The target is a cytoplasmic protein from Actinoplanes, possibly a single domain of it.

Target sequence: MGIHDILEGKKHWRAHVARIKALPPDYRIVYQEMQKYLFKVGPVDLVDGRLFAGILDFFEEGAAAGTGVLDLIGPDVAAFTDGLIKDSPTYADLYQQSLAKKAKEAADRPTRP

Starting minibinder sequence: MSDIFEGMSEEEIEEYEEEIGFAIWKLMVELLDRFEERKRLRRVNREAAERIKEEDKEIFEILFELIDLLSEKKAKRYDDWLYYFLDQL

Computed backbone of the complex, before any changes:
């Protein structure tokens, strides 16, 4: 990734941040907490930006309709967010799978007399 | 480009990139936690916050180098993370 790619991506990200800042306060607070949550959960297949852009599109539509954020997504923000990624492996899942594979290989190793 | 993959099977490349992806994720989580700590420290100890800021830049450079080891397709997975962290530095 070269410097030109970084600069172009920074313009894209600044536009994304501007959309977040334009949300009503309740939507903005929830989006920011969801973003931090998703970064820590680490879904492998959904970190390419389509998840965040999709959430932002959904929030903008709800805000334009005059719907409160918790009326739109329900009172359990974590449950809503988990639902968005329920079919996606996380980096922790991949790590646990690697540990289980290594443990199985050790258990299958022949014992010495 | 992805010249580091020369001579590797598709399975070897995939395993290598999964290991890099895991390392990247761990650094990203650490960097996120450090950003939150720095925000708190700015209000009570600006000198410590500035030291953490310089450390965060070094960690980000390592993160950038790890992402740069990935194929272009896989590296794009981190664009939103990368730009988020650039905005927080």
């Amino acid at each position: 990734m070269g410097i030109h790619d970084i600069l172009e991506g920074k313009k894209h990200w600044r536009a994304h941040v501007a959309r977040i800042k334009a949300l009503p306060p309740d939507y903005r607070i929830v989006y920011q907490e969801m973003q931090k949550y998703l970064f820590k959960v680490g879904p492998v297949d959904l970190v390419d930006g389509r998840l965040f852009a999709g959430i932002l599109d959904f929030f903008e539509e709800g805000a334009a309709a005059g719907t409160g954020v918790l009326d739109l997504i329900g009172p359990d923000v974590a449950a809503f967010t988990d639902g968005l990624i329920k079919d996606s492996p996380t980096y922790a899942d991949l790590y646990q799978q690697s540990l289980a594979k290594k443990a199985k290989e050790a258990a299958d190793r022949p014992t010495r007399p | 480009m992805s010249d580091i993959f020369e001579g590797m099977s598709e399975e070897e490349i995939e395993e290598y990139e999964e290991e890099i992806g895991f390392a990247i994720w761990k650094l990203m989580v650490e960097l996120l936690d450090r950003f939150e700590e720095r925000k708190r420290l700015r209000r009570v100890n600006r000198e410590a916050a500035e030291r953490i800021k310089e450390e965060d830049k070094e960690i980000f450079e390592i993160l950038f180098e790890l992402i740069d080891l990935l194929s272009e397709k896989k590296a794009k997975r981190y664009d939103d993370w990368l730009y988020y962290f650039l905005d927080q530095l």

All structures and effects on binding described here are inferred by computation, not measured.

Round 1 makes p.Trp25Leu in helix 1 of the binder, and predicted binding is weaker. Neither the starting design nor the variant can be placed reliably on the target, so contacts cannot explain the drop. Leucine stays hydrophobic but gives up the broad ring and its hydrogen-bond donor, either of which may matter. The starting design remains the running best.

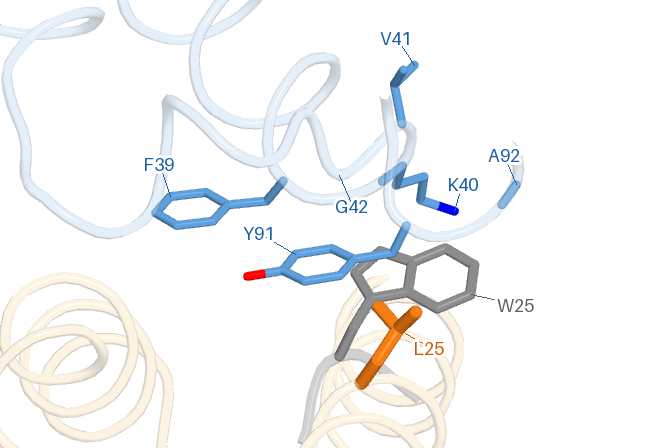
Binder p.Trp25Leu, with the old side chain in gray, the new one in orange, and target residues including Phe39, Lys40 and Tyr91 in blue. These views use one predicted model apiece and draw its polar contacts as dashes; a bond that most other predictions lack is treated as absent in the text.

Round 2 tries p.Lys76Leu in helix 3. The predicted effect is negative. A flexible, positively charged side chain becomes a hydrophobic one, but the binding mode is still uncertain and offers no reason for the result.

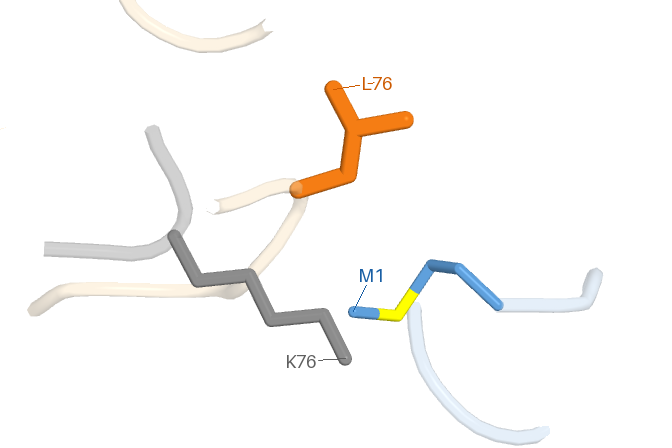
Binder p.Lys76Leu with target Met1, the old binder overlaid on the new pose.

Round 3 pairs p.Val29Asp in helix 1 with p.Tyr78Leu in helix 3, and predicted binding weakens. One substitution adds a charge and the other removes an aromatic ring. Without a dependable model of the complex or separate variants, the cost cannot be assigned to either.

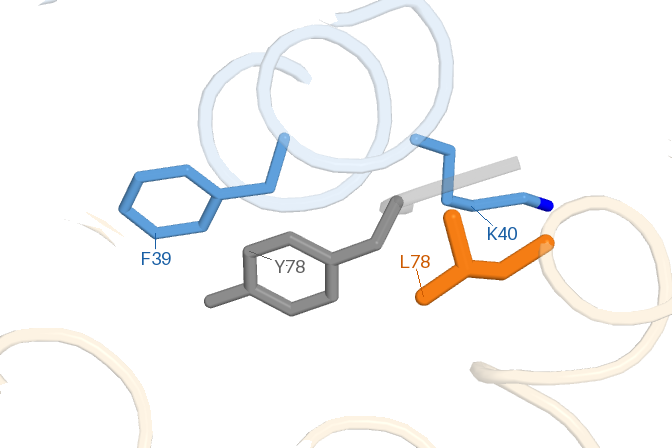
Binder p.Tyr78Leu with target Phe39 and Lys40, the old binder overlaid on the new pose.

In round 4, p.Arg77Val in helix 3 leaves predicted binding about the same. Exchanging a long, charged side chain for a short, branched one does not settle the binder on the target, and the arginine stays.

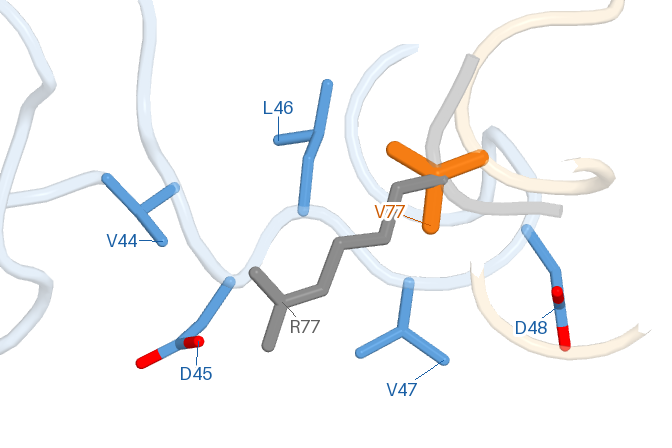
Binder p.Arg77Val with target residues Val44 through Asp48.

Round 5 introduces p.Tyr83Asp, also in helix 3, with a negative predicted effect. There are no trustworthy contacts to compare. Aspartate removes aromatic surface and is generally a poor helix former, so lost packing and a less stable helix are both possible.

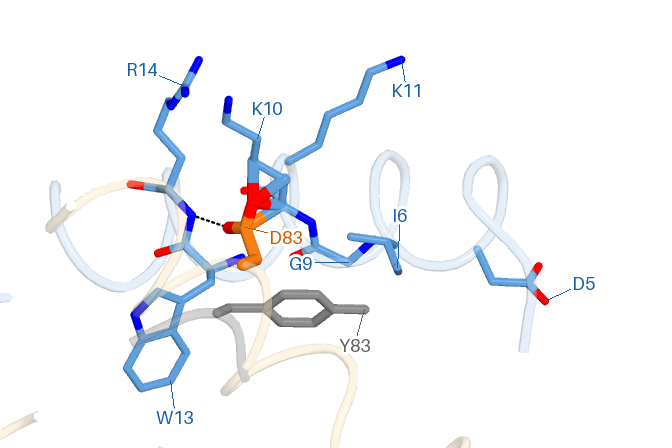
Binder p.Tyr83Asp with target residues including Gly9, Lys10 and Trp13.

Round 6 places p.Leu32Lys in helix 1. Predicted binding is weaker, and the substitution is dropped. The position may prefer an uncharged side chain, although neither complex is defined well enough to show why.

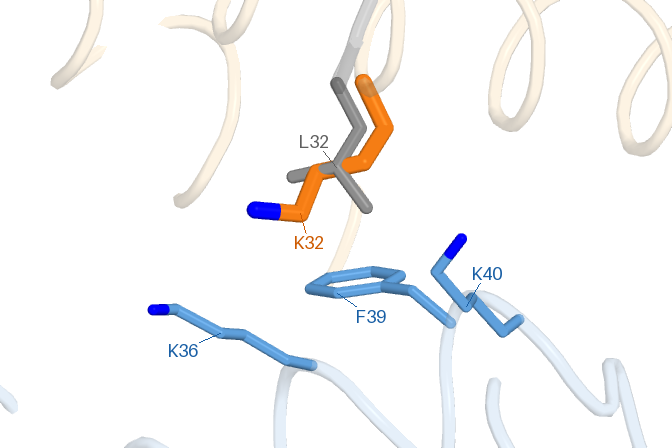
Binder p.Leu32Lys with target Lys36, Phe39 and Lys40.

Round 7 combines p.Val29Glu in helix 1 and p.Tyr84Leu in helix 3. Their joint predicted effect is negative, and the binder's placement remains unresolved. Both variants with an acid at binder position 29 fare worse, but each also loses a tyrosine, so the acid is not isolated as the cause.

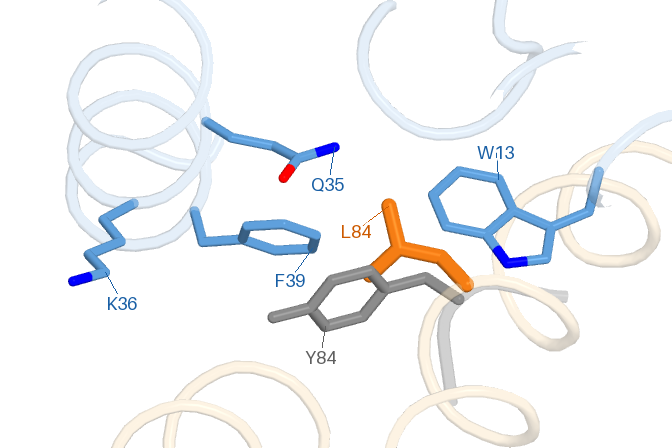
Binder p.Tyr84Leu with target Trp13, Gln35, Lys36 and Phe39.

Round 8 makes p.Gly21Leu in helix 1, and the predicted effect is roughly neutral. Leucine usually suits a helix better than glycine does, yet no clear binding mode emerges. The running best is still the starting design.

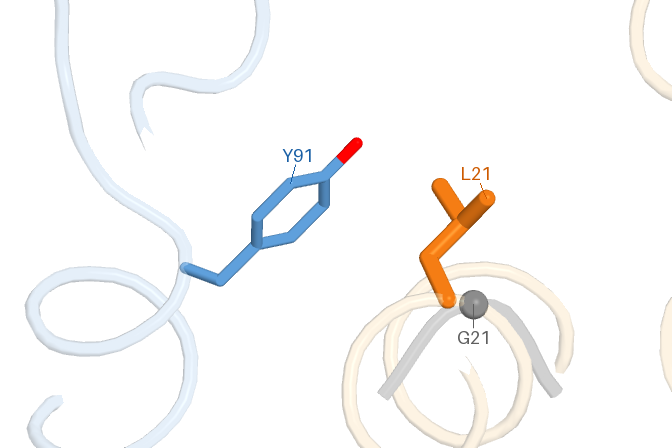
Binder p.Gly21Leu with target Tyr91.

Round 9 tries p.Leu32Met in helix 1. Predicted binding is stronger, and the variant becomes the running best. For the first time the binder has a well-defined position on the target, with its Met32 lying against target Lys36, Phe39 and Lys40. Methionine is unbranched and flexible, which may let it fit between the phenyl ring and the hydrocarbon stems of the lysines better than leucine does. The lysine of round 6 is also flexible, but would bring a positive charge to an already positive patch.

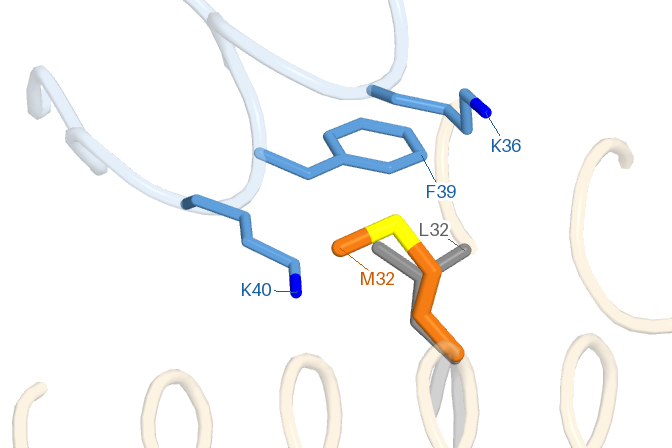
Binder p.Leu32Met with target Lys36, Phe39 and Lys40.

In round 10, p.Tyr84Asp in helix 3 makes predicted binding much weaker. Binder Tyr84 rests against target Trp13 in the running best, whereas the aspartate variant no longer docks reliably. A small, charged group is probably a poor replacement for a ring that covers part of the target's indole. The substitution is discarded.

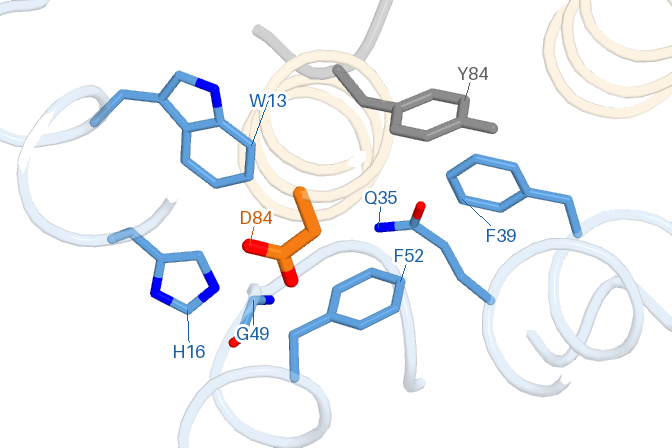
Binder p.Tyr84Asp overlaid on the earlier pose, with target residues including Trp13, Gln35 and Phe39.

Round 11 puts p.Tyr84Trp at the same site, and the predicted effect is positive. Binder Trp84 keeps the contact with target Trp13 and also reaches Lys36 and Phe39, suggesting that the larger ring system spans the space between the target's aromatic residues.

Contacts shift elsewhere too. Binder Trp25 trades a hydrogen bond to the backbone of target Phe39 for one to that of Lys40, and binder Trp25 and Val29 both gain packing against that lysine. Binder Phe22 loses its packing with target Tyr91, as does binder Tyr78 with target Val47. The benefit may therefore involve some resettling of the whole interface. The running best now carries Met32 and Trp84.

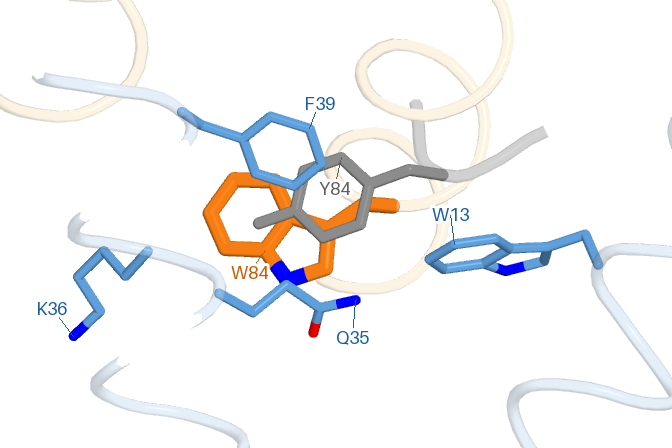
Binder p.Tyr84Trp with target Trp13, Gln35, Lys36 and Phe39.

Round 12 makes p.Tyr78Phe in helix 3. Predicted binding strengthens, and the substitution is carried forward. Both the old and the new ring sit against target Tyr91, so the contacts alone do not explain the gain. One possibility is that phenylalanine keeps the aromatic packing while avoiding the cost of partly burying a hydroxyl group.

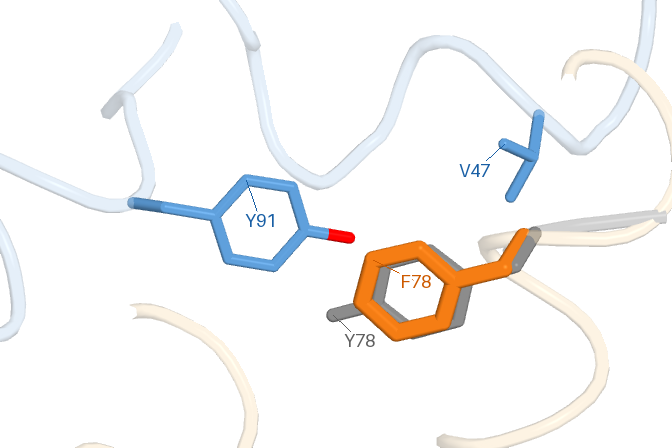
Binder p.Tyr78Phe with target Val47 and Tyr91.

Round 13 tries p.Phe22Tyr in helix 1, and predicted binding is essentially unchanged. Binder Phe22 contacts target Ala92 and Tyr95, and tyrosine adds target Tyr91. Binder Arg77 gains a hydrogen bond to the backbone of target Val44, while binder Glu11 and Glu15 are no longer close to the like charge of target Glu105. Against this, binder Glu19 loses its packing with target Tyr95. The apparent gains bring no net advantage, and the running best keeps Phe22.

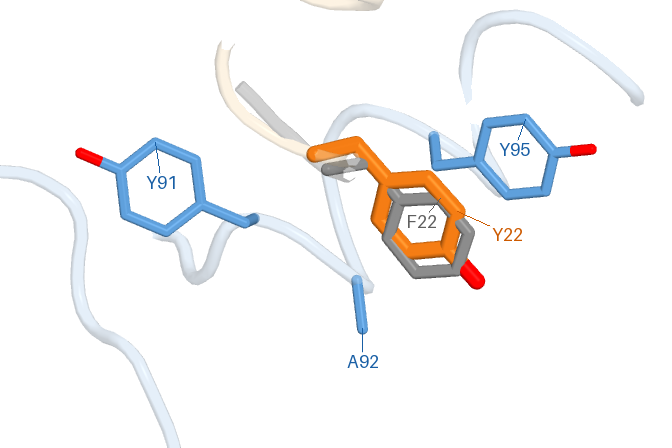
Binder p.Phe22Tyr with target Tyr91, Ala92 and Tyr95.

Round 14 combines p.Trp25His in helix 1 with p.Trp81Val in helix 3. The predicted effect is positive, and both enter the running best. Beforehand, binder Trp25 hydrogen-bonds to the backbone of target Phe39 and Lys40 and lies against Lys40, Val41, Gly42 and Tyr91. Binder His25 keeps those bonds and adds one to the backbone of target Gly42, while its packing narrows to Gly42 and Tyr91. A compact polar ring seems to suit this stretch of backbone, which the leucine side chain of round 1 could not hydrogen-bond to.

Binder Trp81 packs against target Phe39, whereas Val81 only grazes Phe39 and Val47. Meanwhile binder Met28 gains contact with target Phe39 and binder Phe78 with target Val47, although binder Lys39 comes near the like charge of target Lys36. Removing bulk may let neighboring side chains close in, but neither substitution can be credited alone.

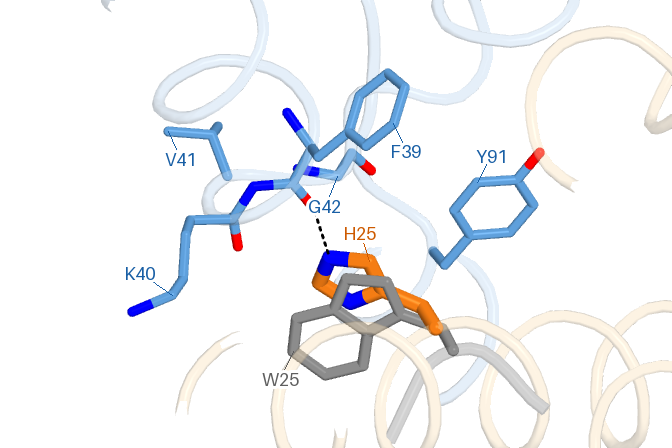
Binder p.Trp25His with target Phe39, Lys40, Val41, Gly42 and Tyr91.

Round 15 introduces p.Glu72Arg in helix 3, with a large negative predicted effect. Binder Glu72 only brushes target Met1, yet the variant has no reliable placement, a result that so light a contact does not explain. Reversing the charge may be unfavorable near a lysine-rich target face, or may disturb the binder itself. The glutamate stays.

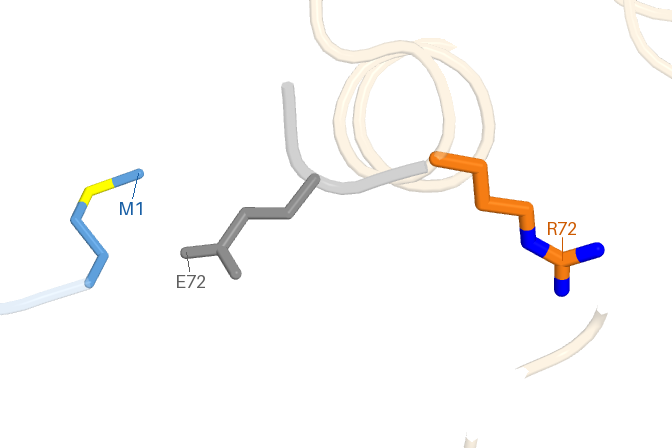
Binder p.Glu72Arg overlaid on the earlier pose, with target Met1.

Round 16 makes p.Tyr83Trp in helix 3. Predicted binding is far weaker, and the tyrosine is retained. Binder Tyr83 lies across target Gly9, Lys10 and Trp13, and with tryptophan the arrangement of the complex becomes uncertain. Glycine leaves a shallow hollow on a helix, which here may fit a single ring but not an indole. Together with the aspartate of round 5, this suggests a site sensitive to both size and chemistry.

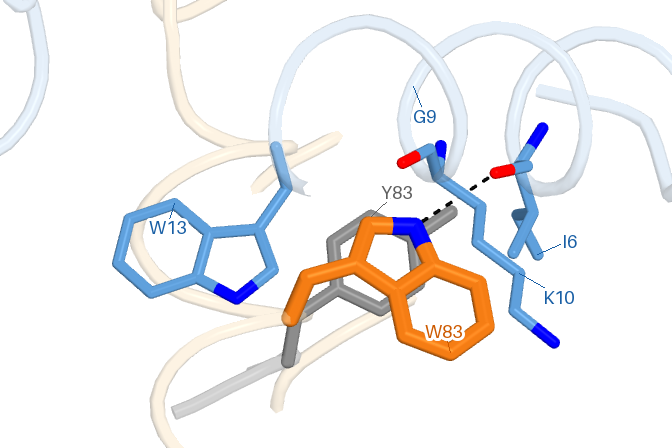
Binder p.Tyr83Trp with target Ile6, Gly9, Lys10 and Trp13.

In round 17, p.Met32Glu in helix 1 and p.Phe78Val in helix 3 together weaken predicted binding sharply. In the running best, binder Met32 contacts target Lys36, Phe39 and Lys40, and binder Phe78 contacts target Val47 and Tyr91. The variant yields no dependable interface. Glutamate might pair with the lysines but would put a charge against the phenyl ring, while valine may be too short to reach its partners. Either substitution could be responsible, and neither is kept.

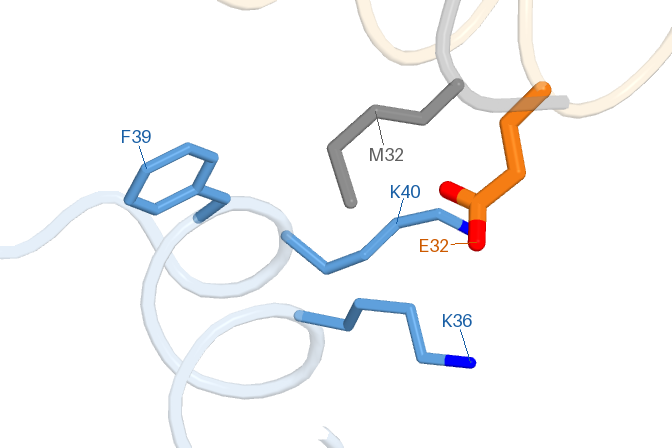
Binder p.Met32Glu overlaid on the earlier pose, with target Lys36, Phe39 and Lys40.

Round 18 tries p.Leu86Glu in helix 3, and the predicted effect is strongly negative. Binder Leu86 has no consistent contact with the target, so the interface does not account for the variant's loss of a defined binding mode. The leucine may instead help hold the binder's helices together, a role that a charged residue would fill poorly.

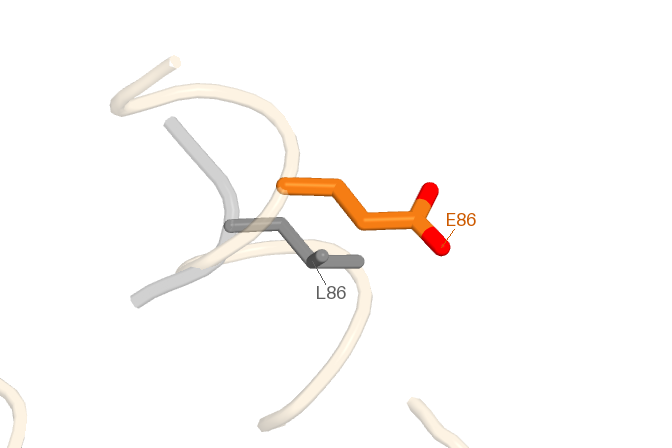
Binder p.Leu86Glu, with no target residue near enough to be drawn.

The best design overall is the one from round 14, carrying p.Trp25His, p.Leu32Met, p.Tyr78Phe, p.Trp81Val and p.Tyr84Trp. Its predicted binding is far stronger than that of the starting design, and its interface is modelled with confidence.

Final minibinder sequence: MSDIFEGMSEEEIEEYEEEIGFAIHKLMVELMDRFEERKRLRRVNREAAERIKEEDKEIFEILFELIDLLSEKKAKRFDDVLYWFLDQL

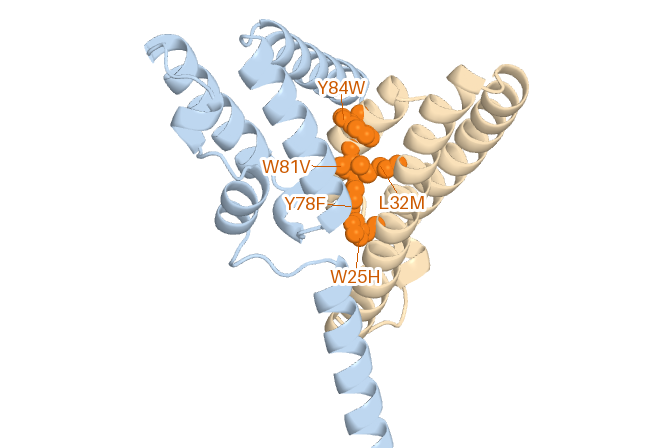
The whole final complex, with the target in pale blue, the binder in pale orange and the side chains that differ from the start as orange spheres.

For this target, the predictions favor a binder whose helices 1 and 3 cover target Trp13, Phe39 and Tyr91 with closely fitted, mostly nonpolar side chains. Binder position 32 does best with flexible, uncharged methionine against target Lys36, Phe39 and Lys40. Position 84 favors tryptophan, which reaches from target Trp13 to Phe39 and hydrogen-bonds to Gln35, while position 83 favors tyrosine over target Gly9. Position 78 favors phenylalanine against target Val47 and Tyr91. At position 25, a ring that can hydrogen-bond to the target backbone around Phe39 to Gly42 appears useful, though histidine is tested only alongside the smaller valine at position 81. Phenylalanine and tyrosine serve about equally at position 22.

Around this center, the modelled interface has salt bridges from binder Glu11, Glu19 and Asp33 to target Lys101, Lys102 and Lys40, respectively, and a hydrogen bond from binder Asp87 to target Trp13, none of them tested by substitution. The predictions argue against charged residues at binder positions 32, 83 and 84, tryptophan at 83, and leucine at 25 or 76. They also favor keeping binder Glu72 and Leu86, whose tested replacements are very costly even though these residues make little or no steady contact with the target.